Client: The target is a HicB-like antitoxin domain protein from Candidatus Bathyarchaeota. The site mixes acidic side chains, which are costly to bury, with aromatic and aliphatic surface. How can a nanobody suit both?

Target: MGGVMVKVKGLKLTVVLREEEEGGYSAQCLELPGCISEGETREETLANIREAIEGYLEAFPEELDQLMRKKELVGDNCLRSYHPFLGVKSLRL

Starting nanobody: QVQLVESGGGLVQAGGSLRLSCAASGFTSRGNPIYWYRQAPGKEREWVAAIITAINKKEYADSVKGRFTISRDNAKNTVYLQMNSLKPEDTAVYYCYVFLRKKYWGQGTQVTVSA

Consultant: We can compare each trial with the baseline, the best design so far. All structures and binding outcomes here are computational estimates, not measurements. Numbering is sequential along each chain, with no antibody scheme, and residues are the binder's unless marked as the target's.

Client: Trial 1 makes T28->K, G31->I and K103->E. T28 has no steady partner, G31 grazes target G34, and K103 in CDR3 forms a salt bridge with target E51.

Consultant: This is predicted to be deleterious, and no reliable pose emerges. Placing an acid beside target E51 plausibly turns attraction into repulsion, though that replacement is not isolated.

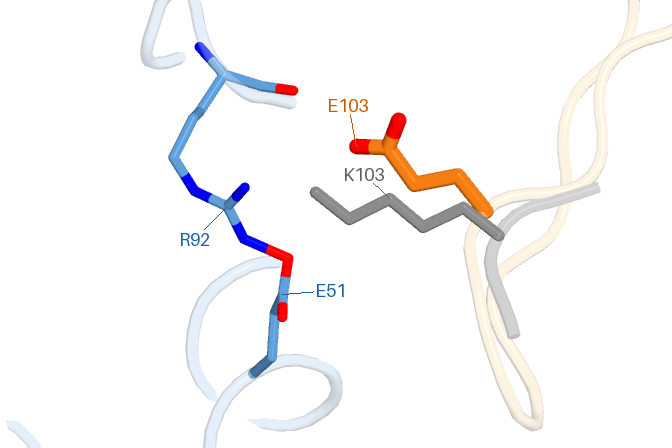
K103->E beside target E51 and R92, with the old side chain gray, the new one orange and target residues blue. Dashes in these pictures mark polar contacts in a single prediction; the description keeps to bonds found in a majority of the models.

Client: Trial 2 pairs T28->R with N32->Q in CDR1. Of the old residues, only N32 holds a contact, with target I36.

Consultant: The pair is expected to enhance affinity greatly and enters the baseline. Q32 still meets target I36, R28 finds no lasting partner, and R101 gains packing against target G39. These small shifts don't explain so large a gain.

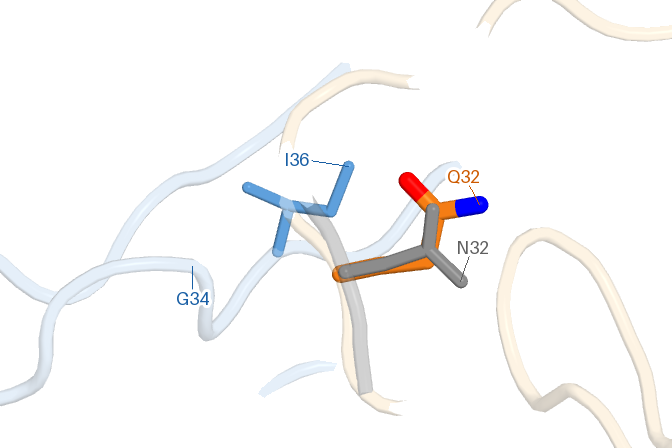
N32->Q near target G34 and I36.

Client: Trial 3 combines R30->K, G31->F, F99->L and L100->Y. R30 and L100 both contact target I36 and E38, G31 skims target G34, and F99 rests on target N48, E51 and A52.

Consultant: It is a far poorer predicted binder, with no dependable placement. Reshaping neighboring CDR3 residues may spoil their fit across the target's helix and strand.

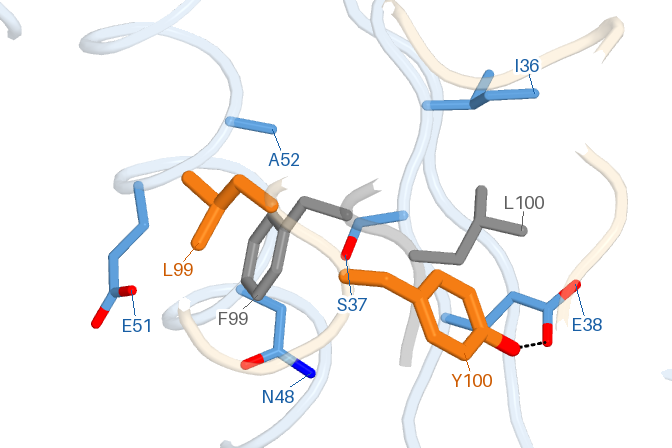
F99->L and L100->Y with target I36, E38, N48 and E51.

Client: What about trial 4, F99->Y and L100->V? F99 covers that helix, and L100 shares a backbone hydrogen bond with target E38.

Consultant: They are computed to be strongly unfavorable. The pose is uncertain, but I infer that at least one position is sensitive to shape, even to an added hydroxyl or a shorter, beta-branched chain.

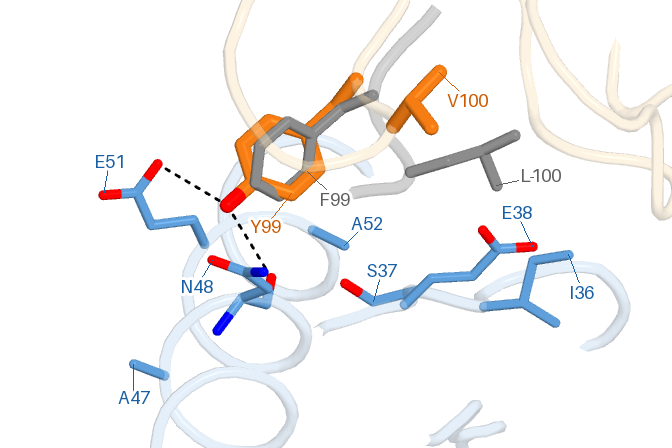
F99->Y and L100->V with target I36, E38, N48 and A52.

Client: Trial 5 brings P33->V, A54->V and K57->L. Binder P33 touches target Y56, and A54 brushes target P33 and G34. K57 lies on target F60 and pairs with target E62 and E63.

Consultant: Expect reduced affinity. V33 reaches target Y56 and F60, V54 meets target P33, and L57 lies against target F60 and E63 without the salt bridges. The contacts alone don't show why this combination loses.

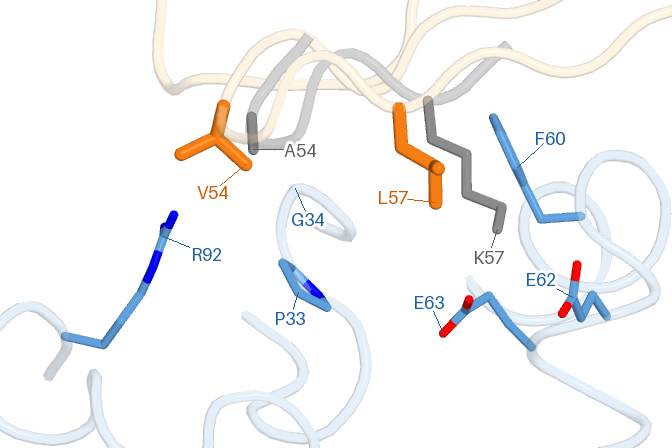
K57->L and A54->V near target P33, F60, E62 and E63.

Client: Trial 6 has P33->L, Y35->K, I51->L and I55->L. Binder P33 and I55 contact target Y56 and P33, respectively. Y35 skims target G55, Y56 and A59, and I51 skims target F60.

Consultant: The set is predicted to be severely damaging and gives no trustworthy pose. A lysine charge against largely nonpolar helix surface is one possible cause.

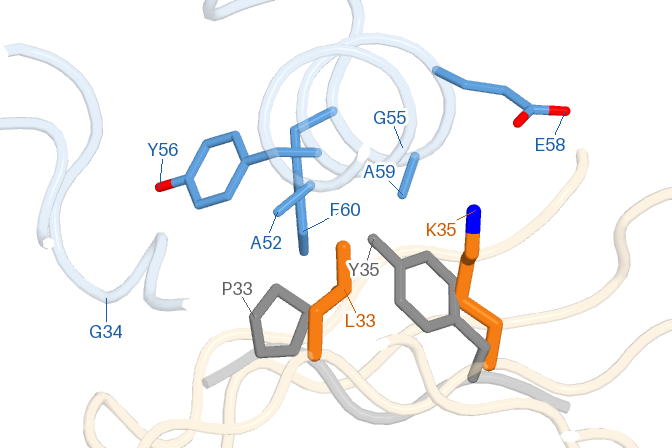
P33->L and Y35->K beside target G55, Y56, A59 and F60.

Client: In trial 7 come E59->L and L100->Y. E59 sits against target A59 and F60, and L100 against target I36 and E38.

Consultant: Predicted affinity is sharply reduced, and the arrangement is unresolved. Tyrosine may be too bulky beside the target strand, although E59->L could also contribute.

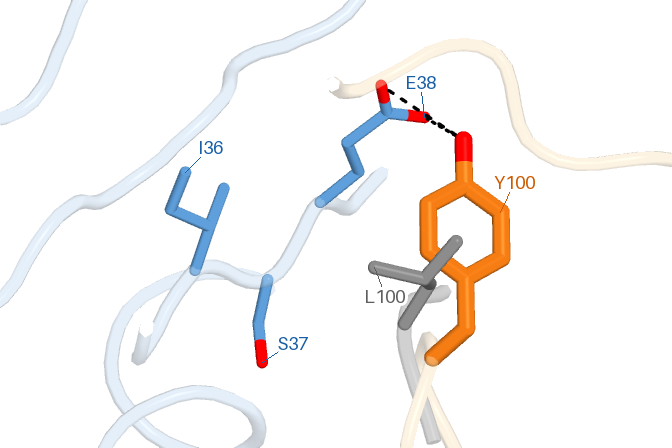
L100->Y beside target I36, S37 and E38.

Client: Trial 8 uses R30->N, K57->N and F99->A. R30 forms a salt bridge with target E38, K57 with target E62 and E63, and F99 covers target N48, E51 and A52.

Consultant: This is computed to be highly unfavorable. No clear pose results; removing the phenyl ring probably sacrifices helix packing, but the charges change too.

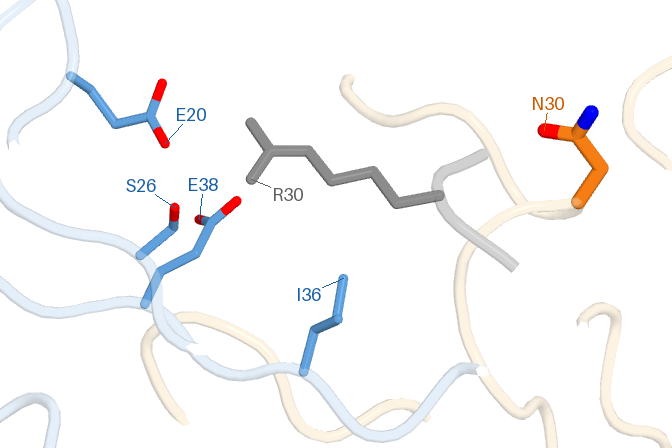
R30->N, laid onto the earlier design's pose, near target E20, I36 and E38.

Client: Trial 9 introduces I52->L, F99->Y and R101->P. I52 contacts target Y56 and F60, and F99 the helix. R101 hydrogen-bonds to target G39 and N48 and pairs with target E40.

Consultant: The result is a much poorer predicted binder that cannot be placed reliably. Proline lacks both arginine's charge and a backbone NH, so it may dismantle that polar network.

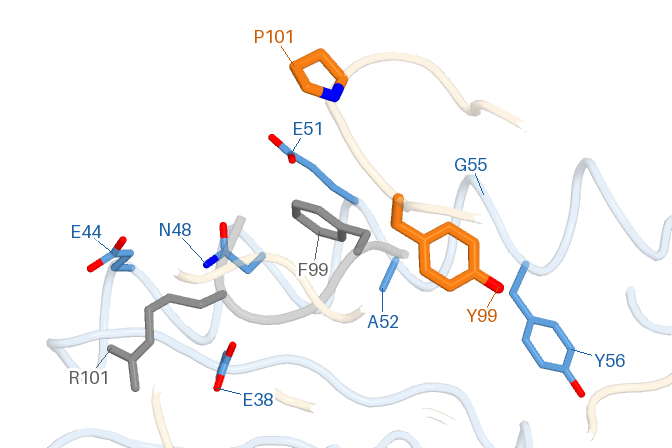
F99->Y and R101->P with target E38, N48, E51 and A52.

Client: Trial 10 joins P33->V, I52->V and K57->L. The old residues cover target Y56 and F60 between them, with K57 also bridging to target E62 and E63.

Consultant: This is predicted to be beneficial, and all three join the baseline. V33 and V52 each contact target Y56 and F60, while L57 meets target F60 and E63. Compared with trial 5, position 52 is smaller and A54 stays, so the fit around these rings seems to depend on the combination.

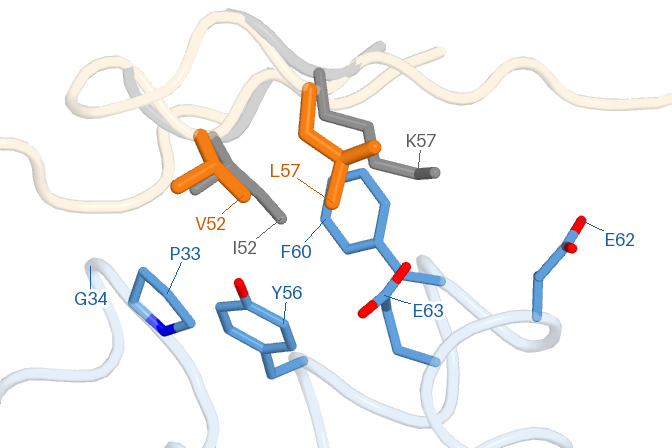
K57->L and I52->V near target Y56, F60, E62 and E63.

Client: How does trial 11 fare, with G31->H and A50->I? G31 lightly touches target G34, and A50 in CDR2 abuts target F60.

Consultant: It is predicted to be very damaging, leaving the pose in doubt. Isoleucine may crowd target F60 where a methyl group fits, though the histidine could matter too.

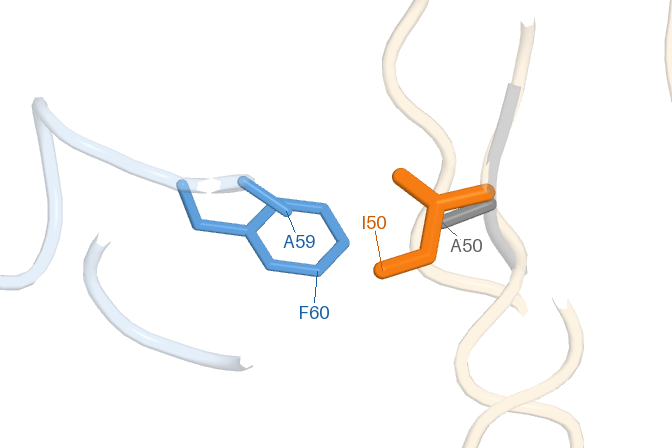
A50->I beside target A59 and F60.

Client: Trial 12 makes V33->I, I51->L, E59->S and R101->H. V33 contacts target Y56 and F60, I51 grazes target F60, and E59 meets target A59 and F60. R101 engages target E38, G39 and N48.

Consultant: Together they are computed to be unfavorable. I33 keeps only target Y56, H101 keeps only target E38, and L100 loses its backbone bond. Those losses apparently outweigh new hydrogen bonds from S59 and Y35 to the backbones of target A59 and G55, respectively.

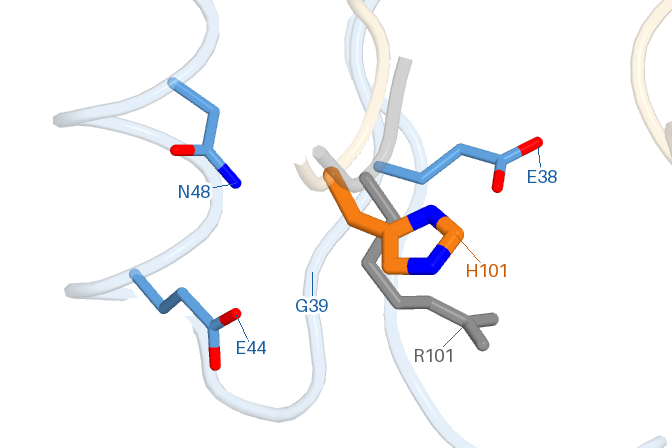
R101->H near target E38, G39, E44 and N48.

Client: Trial 13 carries R30->P, I55->L, L57->I and K58->R. R30 contacts target I36 and E38, I55 target P33, and L57 target F60 and E63. K58 just brushes target F60.

Consultant: These are expected to reduce affinity greatly. Without a credible pose, I can only suggest that altered branching disturbs CDR2 packing.

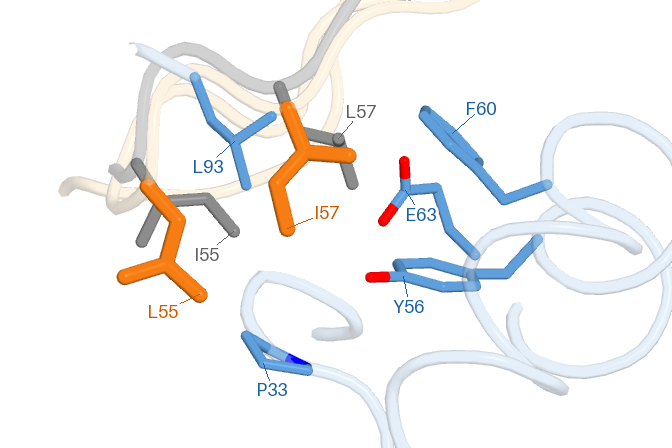
L57->I and I55->L with target P33, Y56, F60 and E63.

Client: Trial 14 couples V52->Y with L57->I. V52 lies on target Y56 and F60, and L57 on target F60 and E63.

Consultant: That pair is predicted to be strongly deleterious, with no settled placement. Tyrosine may overfill the space beside the rings. L57->I, shared with trial 13, is also suspect.

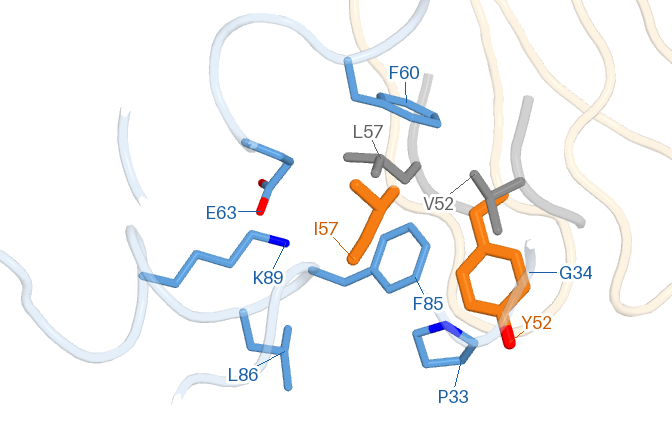
V52->Y and L57->I near target P33, G34, F60 and E63.

Client: Trial 15 combines R30->P, G31->P, A54->V and K102->R. R30 touches target I36 and pairs with target E38, while G31 grazes target G34. A54 and K102 lack steady partners.

Consultant: The set is predicted to be advantageous and enters the baseline. V54 now contacts target P33, but neither proline nor R102 holds the target. R28, Q32 and Y35 gain packing against target E20, G34 and A59, respectively, while L100 loses packing against target E38. The prolines may stiffen CDR1 in a useful shape, though no replacement is isolated.

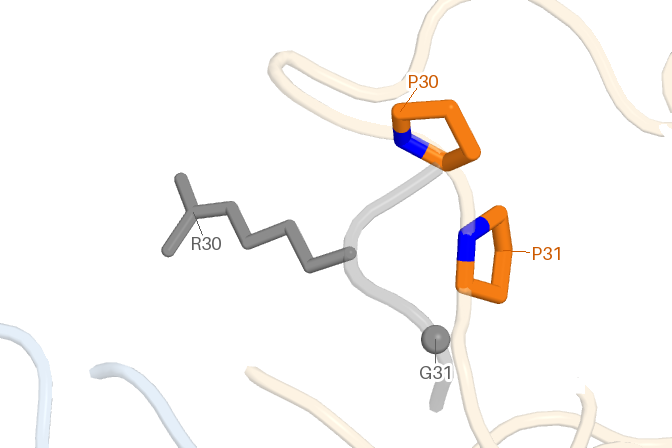
R30->P and G31->P, with the old binder laid onto the new pose and no target residue close enough to draw.

Client: Trial 16 has L57->R, L100->I and R101->Y. L57 contacts target F60 and E63, L100 target I36 and E38, and R101 target E38 through E40 and N48.

Consultant: It is a far poorer predicted binder, and its pose is unreliable. Tyrosine cannot keep the salt bridge to target E40, and branching at position 100 may disturb the strand contact.

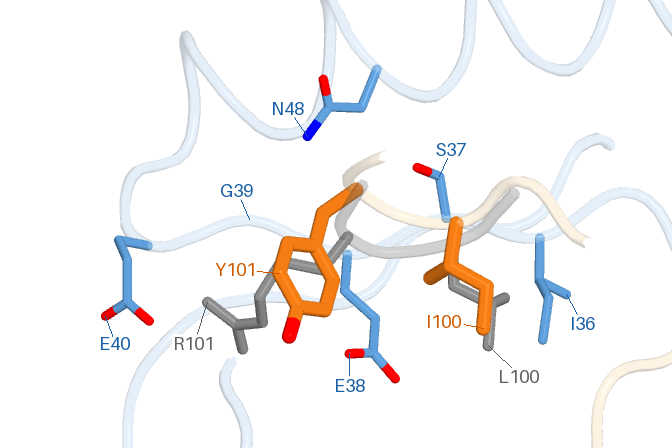
R101->Y and L100->I with target I36, E38, E40 and N48.

Client: Which design is best overall?

Consultant: The one from trial 15, a far better predicted binder than the start, with a confidently modelled interface. It carries T28->R, R30->P, G31->P, N32->Q, P33->V, I52->V, A54->V, K57->L and K102->R.

Final sequence: QVQLVESGGGLVQAGGSLRLSCAASGFRSPPQVIYWYRQAPGKEREWVAAIVTVINLKEYADSVKGRFTISRDNAKNTVYLQMNSLKPEDTAVYYCYVFLRRKYWGQGTQVTVSA

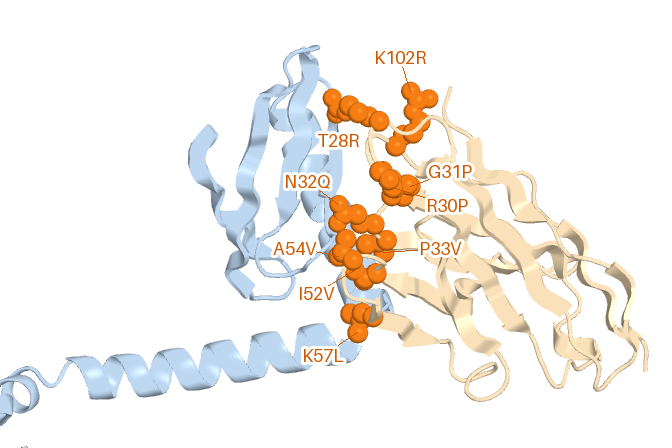
The final complex, with the target pale blue, the binder pale orange and side chains that differ from the start as orange spheres.

Client: So what does this target want from a binder?

Consultant: The predictions favor compact nonpolar side chains around target Y56 and F60, namely V33, A50, V52 and L57, with V54 and I55 on target P33. Y35, W47 and E59 flank target A59. In CDR3, they favor phenylalanine at 99 against the helix and leucine at 100, backbone-bonded to target E38.

Positive charges answer the acids: R28 pairs with target E20 and E38, R101 with target E40, and K103 with target E51. Yet the original salt bridges from positions 30 and 57 can go in suitable combinations.

The predictions argue against bulk at 50 or 52, isoleucine at 57, an acid at 103, and changes at 99 through 101. Since the replacements all come in groups, these preferences for single positions remain inferences.